# Minibinder against the twitching motility protein PilT: substitutions at the interface

The starting design is a 63-residue minibinder aimed at the bacterial twitching motility protein PilT; the target sequence used may be one domain of the protein. All structures and outcomes on this page are computed, not measured.

Target sequence: MSGKVFLDANILVYAHDRDAVDKHLIALEIVRDLWEKRSGVLSNQILQELYVGVTKKILKPIARSEAREIIRTYACWSIREITPMSIIRASEIEEKHKISFWDALVIIAAYEAKCEKILTEDLNSGQVIEGVLIENPFKKTKG

Starting design: DLADEPLTPPEREAFQRFLRFLREYGFDPSEFVAAAGNPRAVRRYIGEYALTRRDIAEAARRR

The binder sits on the target with an N-terminal loop and two of its helices, the first and the third. In the loop, Leu2 packs on the target's Arg38, Ala3 on its Lys37, and Glu5 forms a salt bridge with Arg38. On helix 1, Glu11 also pairs with the target's Arg38 and touches its Cys76, while Arg17 reaches the target's Glu69, Arg72 and Thr73.

Helix 3 carries most of the remaining contacts. Leu51 packs among the target's Ala15, His16, Leu28 and Val31, and Ile46 lies against its Trp35. Around them is a ring of charged and polar groups: binder Arg44 with target Glu36, Glu48 with Arg32, Tyr49 with Glu69, Arg53 with Glu66, and Asp55 with Arg18. The target therefore offers both acidic and basic patches around a greasy centre.

Each candidate below is built from the running best and compared with it.

## Alanine 3 to valine, arginine 53 to glutamine, aspartate 55 to threonine

This candidate changes one loop residue and two on helix 3. It is predicted to be harmful, and the starting design remains the running best. Val3 still packs on the target's Lys37, as Ala3 did. Arg53 had a salt bridge with the target's Glu66; Gln53 touches Glu66 and Glu69 but has no charge to pair. Thr55 keeps a hydrogen bond to the target's Arg18 where Asp55 had a salt bridge. The loss of two charged pairs may explain the result, though the three substitutions cannot be separated here.

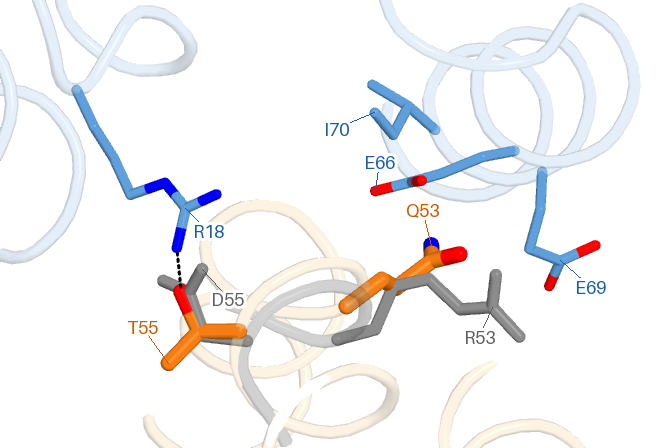
Arginine 53 to glutamine and aspartate 55 to threonine, with old side chains in gray, new ones in orange, and the target's Arg18, Glu66, Glu69 and Ile70 in blue. The close-ups each come from a single predicted structure, whose polar contacts are dashed; the discussion ignores those that don't recur across predictions.

## Leucine 2 to proline

Position 2 is in the N-terminal loop. Predicted binding is essentially unchanged, so the substitution is not carried forward. Leu2 packs on the target's Arg38, and Pro2 does the same. Both are nonpolar, and one probably replaces the other well enough at this edge of the interface.

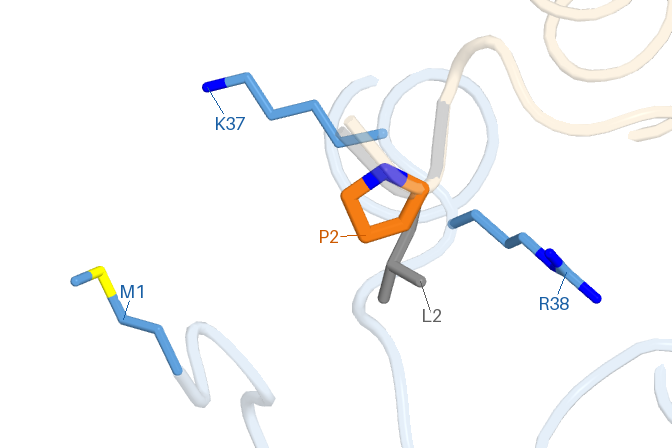
Leucine 2 to proline, with the target's Met1, Lys37 and Arg38.

## Glutamate 5 to proline, alanine 50 to asparagine, glutamate 58 to lysine

One substitution falls in the loop and two on helix 3. The candidate is much less likely to bind, by the model, and the starting design stays in place. Before the change, Glu5 pairs with the target's Arg38, Ala50 packs on its Thr73, and Glu58 comes only marginally near its Arg18. The changed binder is not placed reliably on the target, so there are no new contacts to compare. Two acids near target arginines are lost, one of them to a lysine, which is a plausible handicap. Asparagine also brings a polar group to position 50, and nothing here tells the three effects apart.

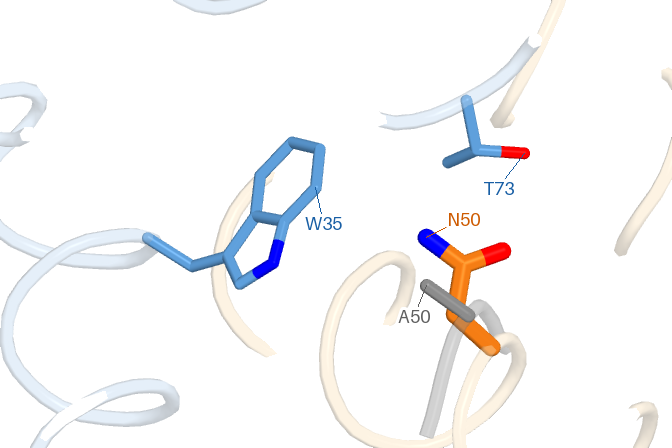
Alanine 50 to asparagine, laid onto the earlier design's pose, with the target's Trp35 and Thr73.

## Arginine 43 to glutamine

Position 43 is on helix 3, close to the target's Arg38. The modelled interface deteriorates, and Arg43 is kept. Arg43 packs on the target's Arg38 despite the like charge. Gln43 removes that clash of charges and touches both Trp35 and Arg38. Around it, the backbones of Leu2, Glu5 and Pro6 gain hydrogen bonds to Arg38, while Glu5 loses its salt bridge there and Arg40 loses its packing on Glu36. The contacts show both gains and losses and do not settle why the balance is unfavorable.

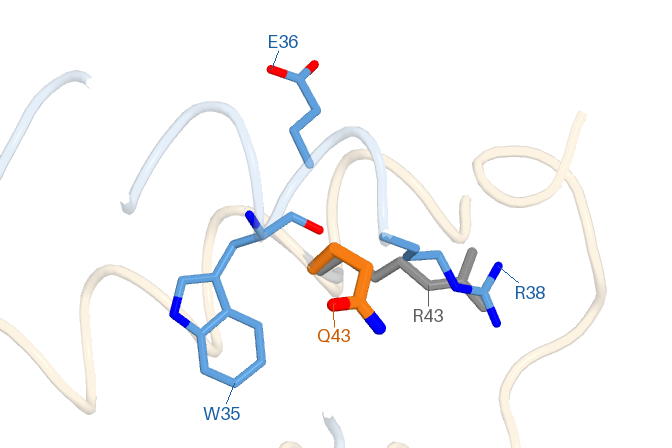
Arginine 43 to glutamine, with the target's Trp35, Glu36 and Arg38.

## Tyrosine 49 to phenylalanine

This helix 3 substitution removes a single hydroxyl group. It is expected to give a weaker binder, and Tyr49 stays. Tyr49 packs on the target's Glu69 and hydrogen-bonds to it; Phe49 holds no steady contact with the target. The binder's Arg17 also loses its contacts with Glu69 and its hydrogen bond to Thr73, while Arg54 gains a bond to the backbone of the target's Pro61. Phenylalanine cannot hydrogen-bond through its side chain, so it is probably a poor partner for an acid.

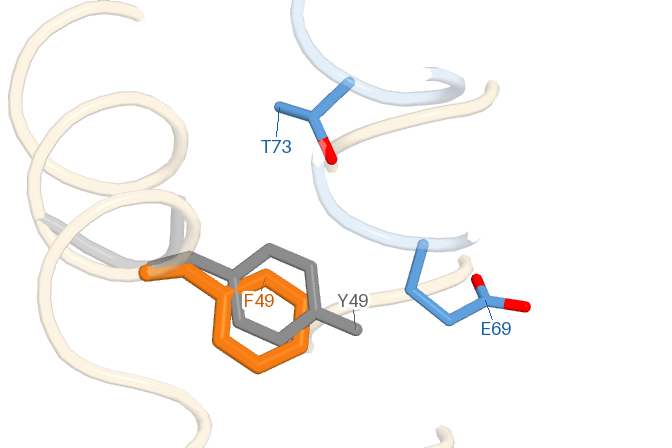
Tyrosine 49 to phenylalanine, with the target's Glu69 and Thr73.

## Arginine 53 to tyrosine

Position 53, on helix 3, faces the target's acidic residues. The substitution is predicted to be harmful, leaving the running best as it was. Arg53 forms a salt bridge with the target's Glu66 and packs on Glu69. Tyr53 packs on both acids but carries no positive charge. Contact alone does not seem to make up for the missing charge.

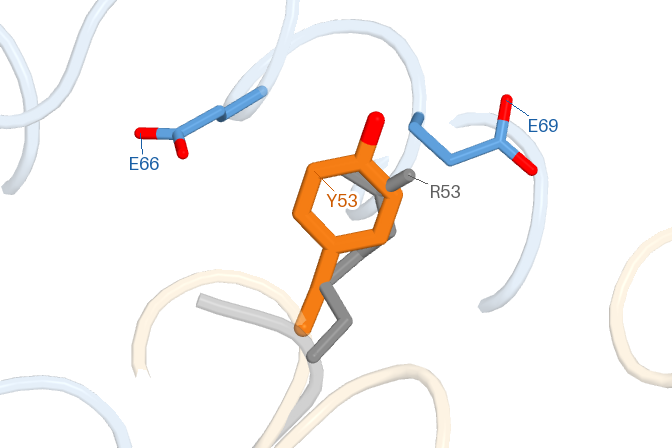
Arginine 53 to tyrosine, with the target's Glu66 and Glu69.

## Arginine 40 to tyrosine

Arg40 is at the start of the helix 3 contact surface. With tyrosine there, predicted binding is reduced, and the arginine is retained. Arg40 packs on the target's Glu36, whereas Tyr40 hardly reaches it. A positive side chain likely suits this acidic neighbor better than a neutral aromatic one.

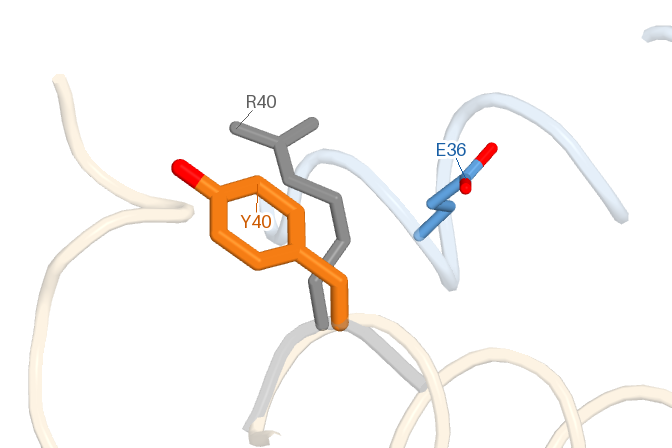
Arginine 40 to tyrosine, with the target's Glu36.

## Glutamate 11 to serine

Position 11 is on helix 1. The candidate is expected to be a far weaker binder, and Glu11 remains. Glu11 forms a salt bridge with the target's Arg38 and packs on Cys76. With Ser11, the model no longer settles on a dependable placement for the binder, so no replacement contacts can be read. Serine is short and uncharged, and it probably cannot stand in for glutamate opposite an arginine.

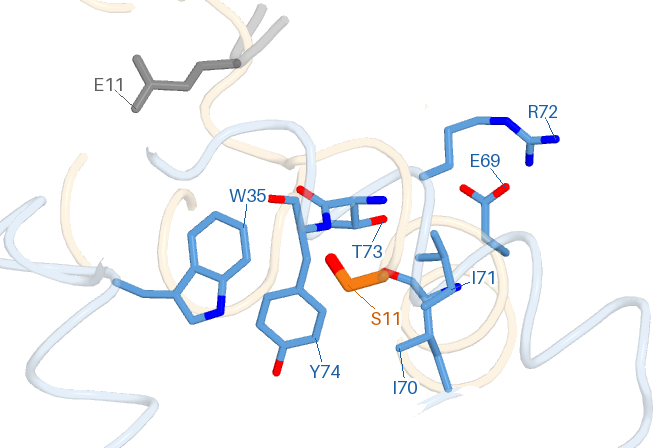
Glutamate 11 to serine, laid onto the earlier design's pose, with the target's Trp35, Glu69, Ile70, Ile71, Arg72, Thr73 and Tyr74.

## Arginine 43 to isoleucine

This candidate returns to position 43 with a nonpolar side chain. The model sees no real difference in binding, and Arg43 is kept. Ile43 packs on the target's Trp35 and Arg38, just as Gln43 does, and the surrounding gains and losses are the same as well. The listed contacts therefore cannot explain why glutamine is predicted to do worse than isoleucine.

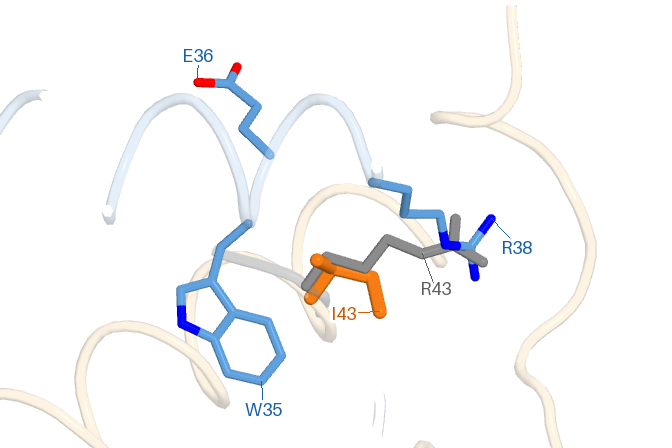
Arginine 43 to isoleucine, with the target's Trp35, Glu36 and Arg38.

## Aspartate 55 to asparagine

Here an acid near the end of helix 3 becomes its neutral, similarly sized counterpart. The substitution looks harmless by prediction, and it is not adopted. Asp55 packs on the target's Arg18 and forms a salt bridge with it; Asn55 keeps the packing and makes a hydrogen bond instead. That bond may be enough to compensate for the lost charge.

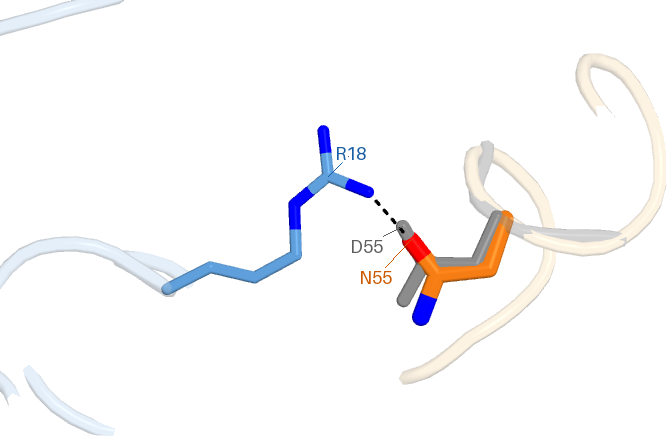
Aspartate 55 to asparagine, with the target's Arg18.

## Alanine 50 to valine

Position 50 is in the middle of helix 3's contact surface. The substitution is predicted to be helpful, and the binder with Val50 becomes the running best. Ala50 packs only on the target's Thr73. Val50 touches Trp35, Ile70, Thr73 and Tyr74. The larger nonpolar side chain probably fills this mostly greasy spot better.

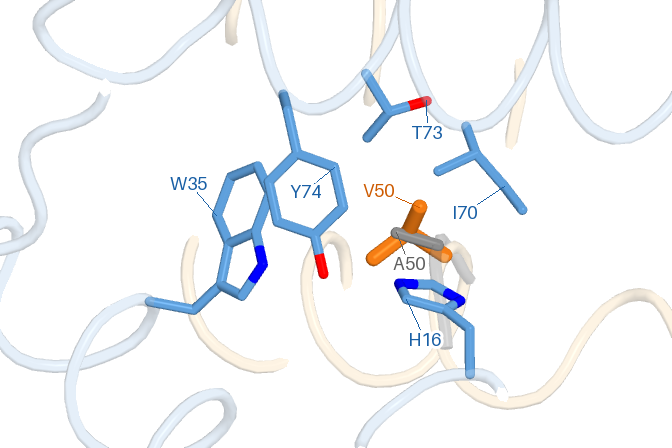
Alanine 50 to valine, with the target's His16, Trp35, Ile70, Thr73 and Tyr74.

## Alanine 3 to valine, glutamate 11 to asparagine, arginine 17 to leucine

Two of these substitutions are on helix 1 and one is in the loop. Together they are much less likely to bind, by the model, so the Val50 design is still the running best. Val3 keeps the packing on the target's Lys37. Asn11 still touches Cys76 but loses the salt bridge with Arg38. Leu17 scarcely contacts Arg72, whereas Arg17 had a salt bridge with Glu69 and a hydrogen bond to Thr73. The binder's Tyr49 also loses its contacts with Glu69. Two charged pairs disappear at once, a likely cause, but the shares of Asn11 and Leu17 stay unresolved.

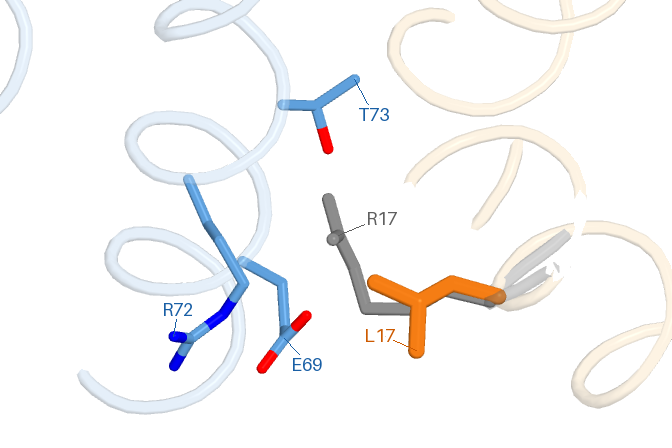
Arginine 17 to leucine, with the target's Glu69, Arg72 and Thr73.

## Alanine 3 to glycine

This loop substitution removes a side chain altogether. The modelled interface improves, and Gly3 joins Val50 in the running best. Ala3 packs on the target's Lys37. Gly3 instead forms a backbone-to-backbone hydrogen bond with Lys37, Leu2 gains one too, and Asp1 now packs on the same lysine. Having no side chain may let the loop settle closer to the target's backbone.

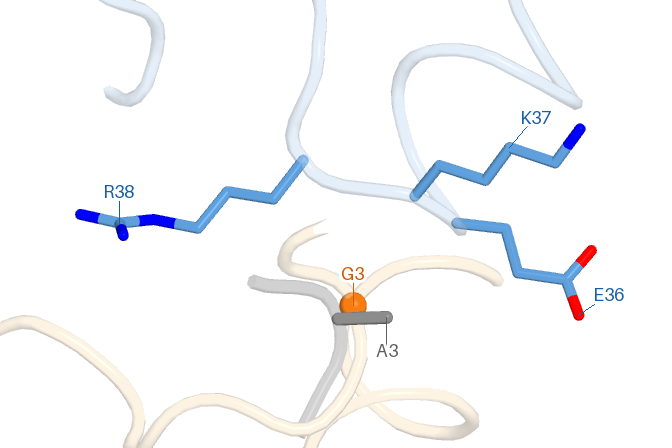
Alanine 3 to glycine, with the target's Glu36, Lys37 and Arg38.

## Glutamate 5 to arginine, glutamate 48 to glycine, tyrosine 49 to phenylalanine

The loop and two neighboring helix 3 positions change together. Predicted binding is reduced, and the design with Gly3 and Val50 is retained. Arg5 places a positive charge near the target's Arg38, where Glu5 had only slight contact in this running best. Gly48 gives up the salt bridge with Arg32, and Phe49 again loses touch with Glu69, along with Arg17's contacts there. Phenylalanine 49 is also unfavorable alone, so it probably contributes; the effects of the other two remain open.

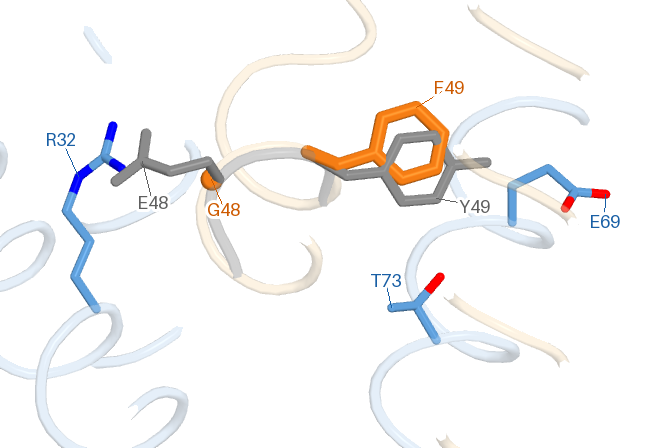
Tyrosine 49 to phenylalanine and glutamate 48 to glycine, with the target's Arg32, Glu69 and Thr73.

## Proline 10 to leucine

Position 10 is on helix 1. The model expects binding to stay about level, and Pro10 is kept. Both Pro10 and Leu10 pack on the target's Cys76, one nonpolar side chain replacing another. Arg54 gains a hydrogen bond to the backbone of the target's Lys60, with no clear benefit.

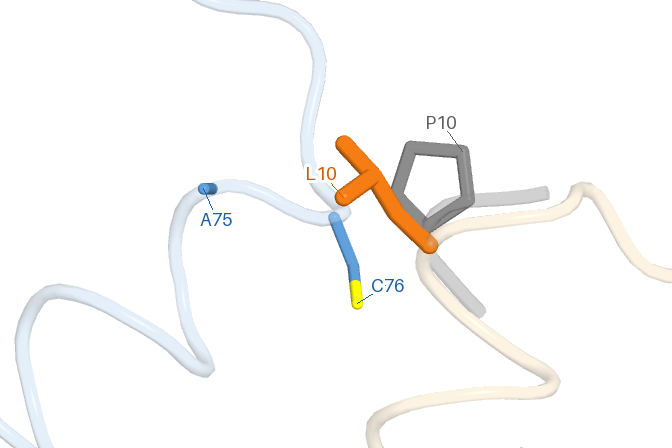
Proline 10 to leucine, with the target's Ala75 and Cys76.

## Arginine 20 to alanine

Arg20 is also on helix 1. Its replacement is predicted to be neutral, and the running best does not change. Neither Arg20 nor Ala20 has a steady contact with the target, which fits the lack of effect.

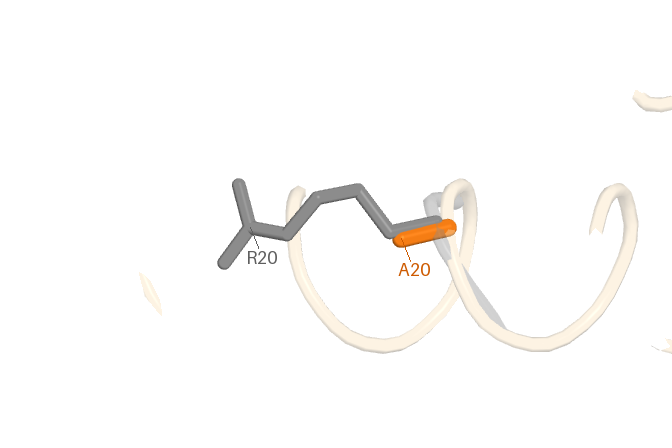
Arginine 20 to alanine, with no target residue close enough to be drawn.

## Aspartate 1 to asparagine, glycine 3 to proline, arginine 43 to serine

Two loop residues change along with position 43. Overall, the candidate is predicted to bind about as well as before, and none of the three is carried forward. Asn1 leaves the target's Lys37 and only grazes its Met1. With Pro3, the backbone bonds from positions 2 and 3 to Lys37 give way to bonds with Arg38, joined by others from Glu5 and Pro6. Ser43 hydrogen-bonds to the backbone of Trp35 and packs on Arg38, while Arg40 loses its packing on Glu36. The gains and losses may offset one another.

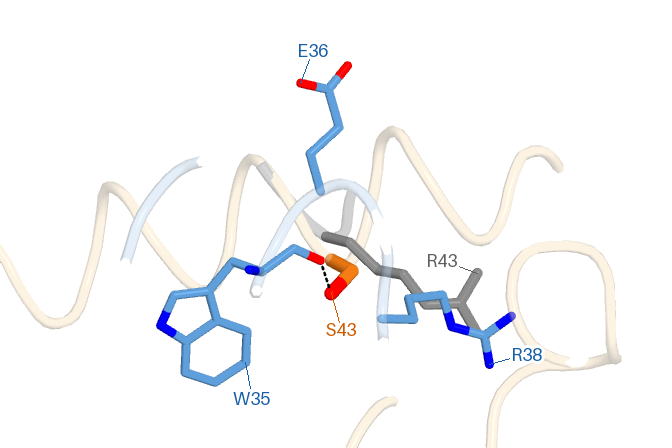
Arginine 43 to serine, with the target's Trp35, Glu36 and Arg38.

## Glutamate 48 to tyrosine, threonine 52 to serine, aspartate 55 to glutamate

All three positions are on helix 3. This candidate is expected to be a stronger binder, and all three substitutions enter the running best. Tyr48 has no steady contact, although Glu48 had a salt bridge with the target's Arg32. Position 52 touches nothing before or after. Glu55 keeps both the packing and the salt bridge with Arg18. Nearby, Arg53 now packs on Glu66, and Arg54 hydrogen-bonds to the backbone of His16. Those additions may help, but the contacts do not show which substitution matters.

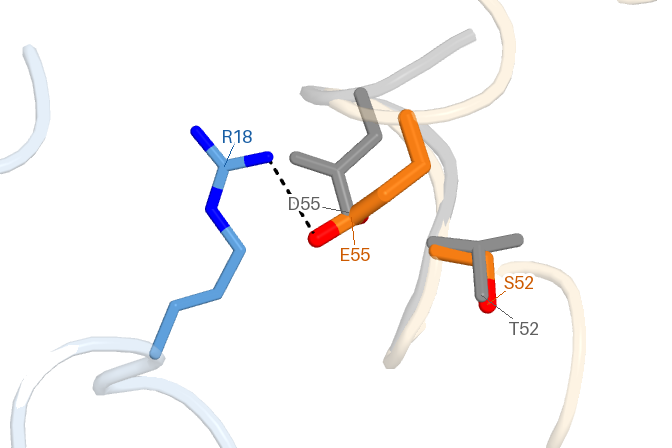
Aspartate 55 to glutamate and threonine 52 to serine, with the target's Arg18.

## The overall best design

The overall best is this last running best, with Gly3, Tyr48, Val50, Ser52 and Glu55. It is predicted to be a far stronger binder than the starting design, and its modelled interface is confident. Whether it binds in reality is unknown.

Final design: DLGDEPLTPPEREAFQRFLRFLREYGFDPSEFVAAAGNPRAVRRYIGYYVLSRREIAEAARRR

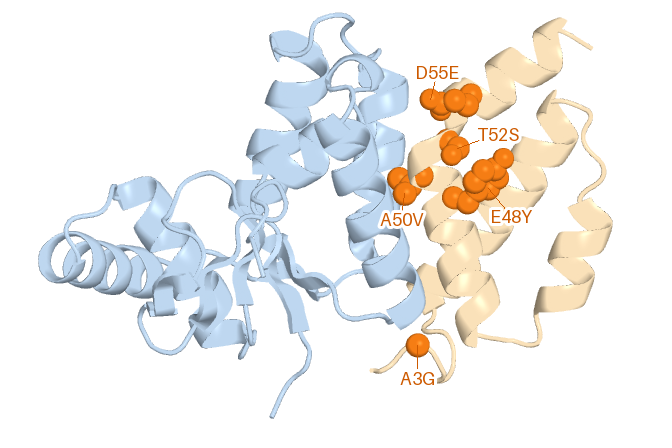
The whole final complex, with the target in pale blue, the binder in pale orange, and the side chains that differ from the start as orange spheres.

## What this target wants from a binder

The predictions favor a nonpolar centre on helix 3 with matched charges around it. Position 50 wants a nonpolar side chain larger than alanine, and valine meets the target's Trp35, Ile70, Thr73 and Tyr74. Asparagine there appears only in a group that fares badly. Leu51 and Ile46 also hold nonpolar contacts in the final model, but they are never varied, so their importance is inferred.

Opposite the target's acids, the predictions favor arginine at positions 40 and 53, and tyrosine at 49 for its hydroxyl. Arg17 probably belongs with them, since it pairs with Glu69, but its only replacement comes alongside a change at position 11. Opposite the target's Arg38, Glu11 appears especially valuable: serine alone is strongly unfavorable, and asparagine belongs to another poor group. Near Arg18, position 55 is more forgiving. Asparagine is neutral there, and glutamate is part of a favorable group.

In the loop, glycine at position 3 is favored for its backbone bonds to Lys37. Valine appears there only in poor groups, and proline in a neutral one, so neither is judged alone. Positions 2 and 10 accept another nonpolar residue, and position 20 looks free to change.

Two cautions remain. Removing the like charge at position 43 brings no predicted gain: isoleucine is neutral, glutamine is worse, and serine is neutral only in company. At position 48, the salt bridge with Arg32 seems dispensable in the favorable group containing tyrosine, though that group does not reveal what tyrosine itself adds. Above all, the predictions advise against stripping charge from positions 11 and 53, or the hydroxyl from position 49.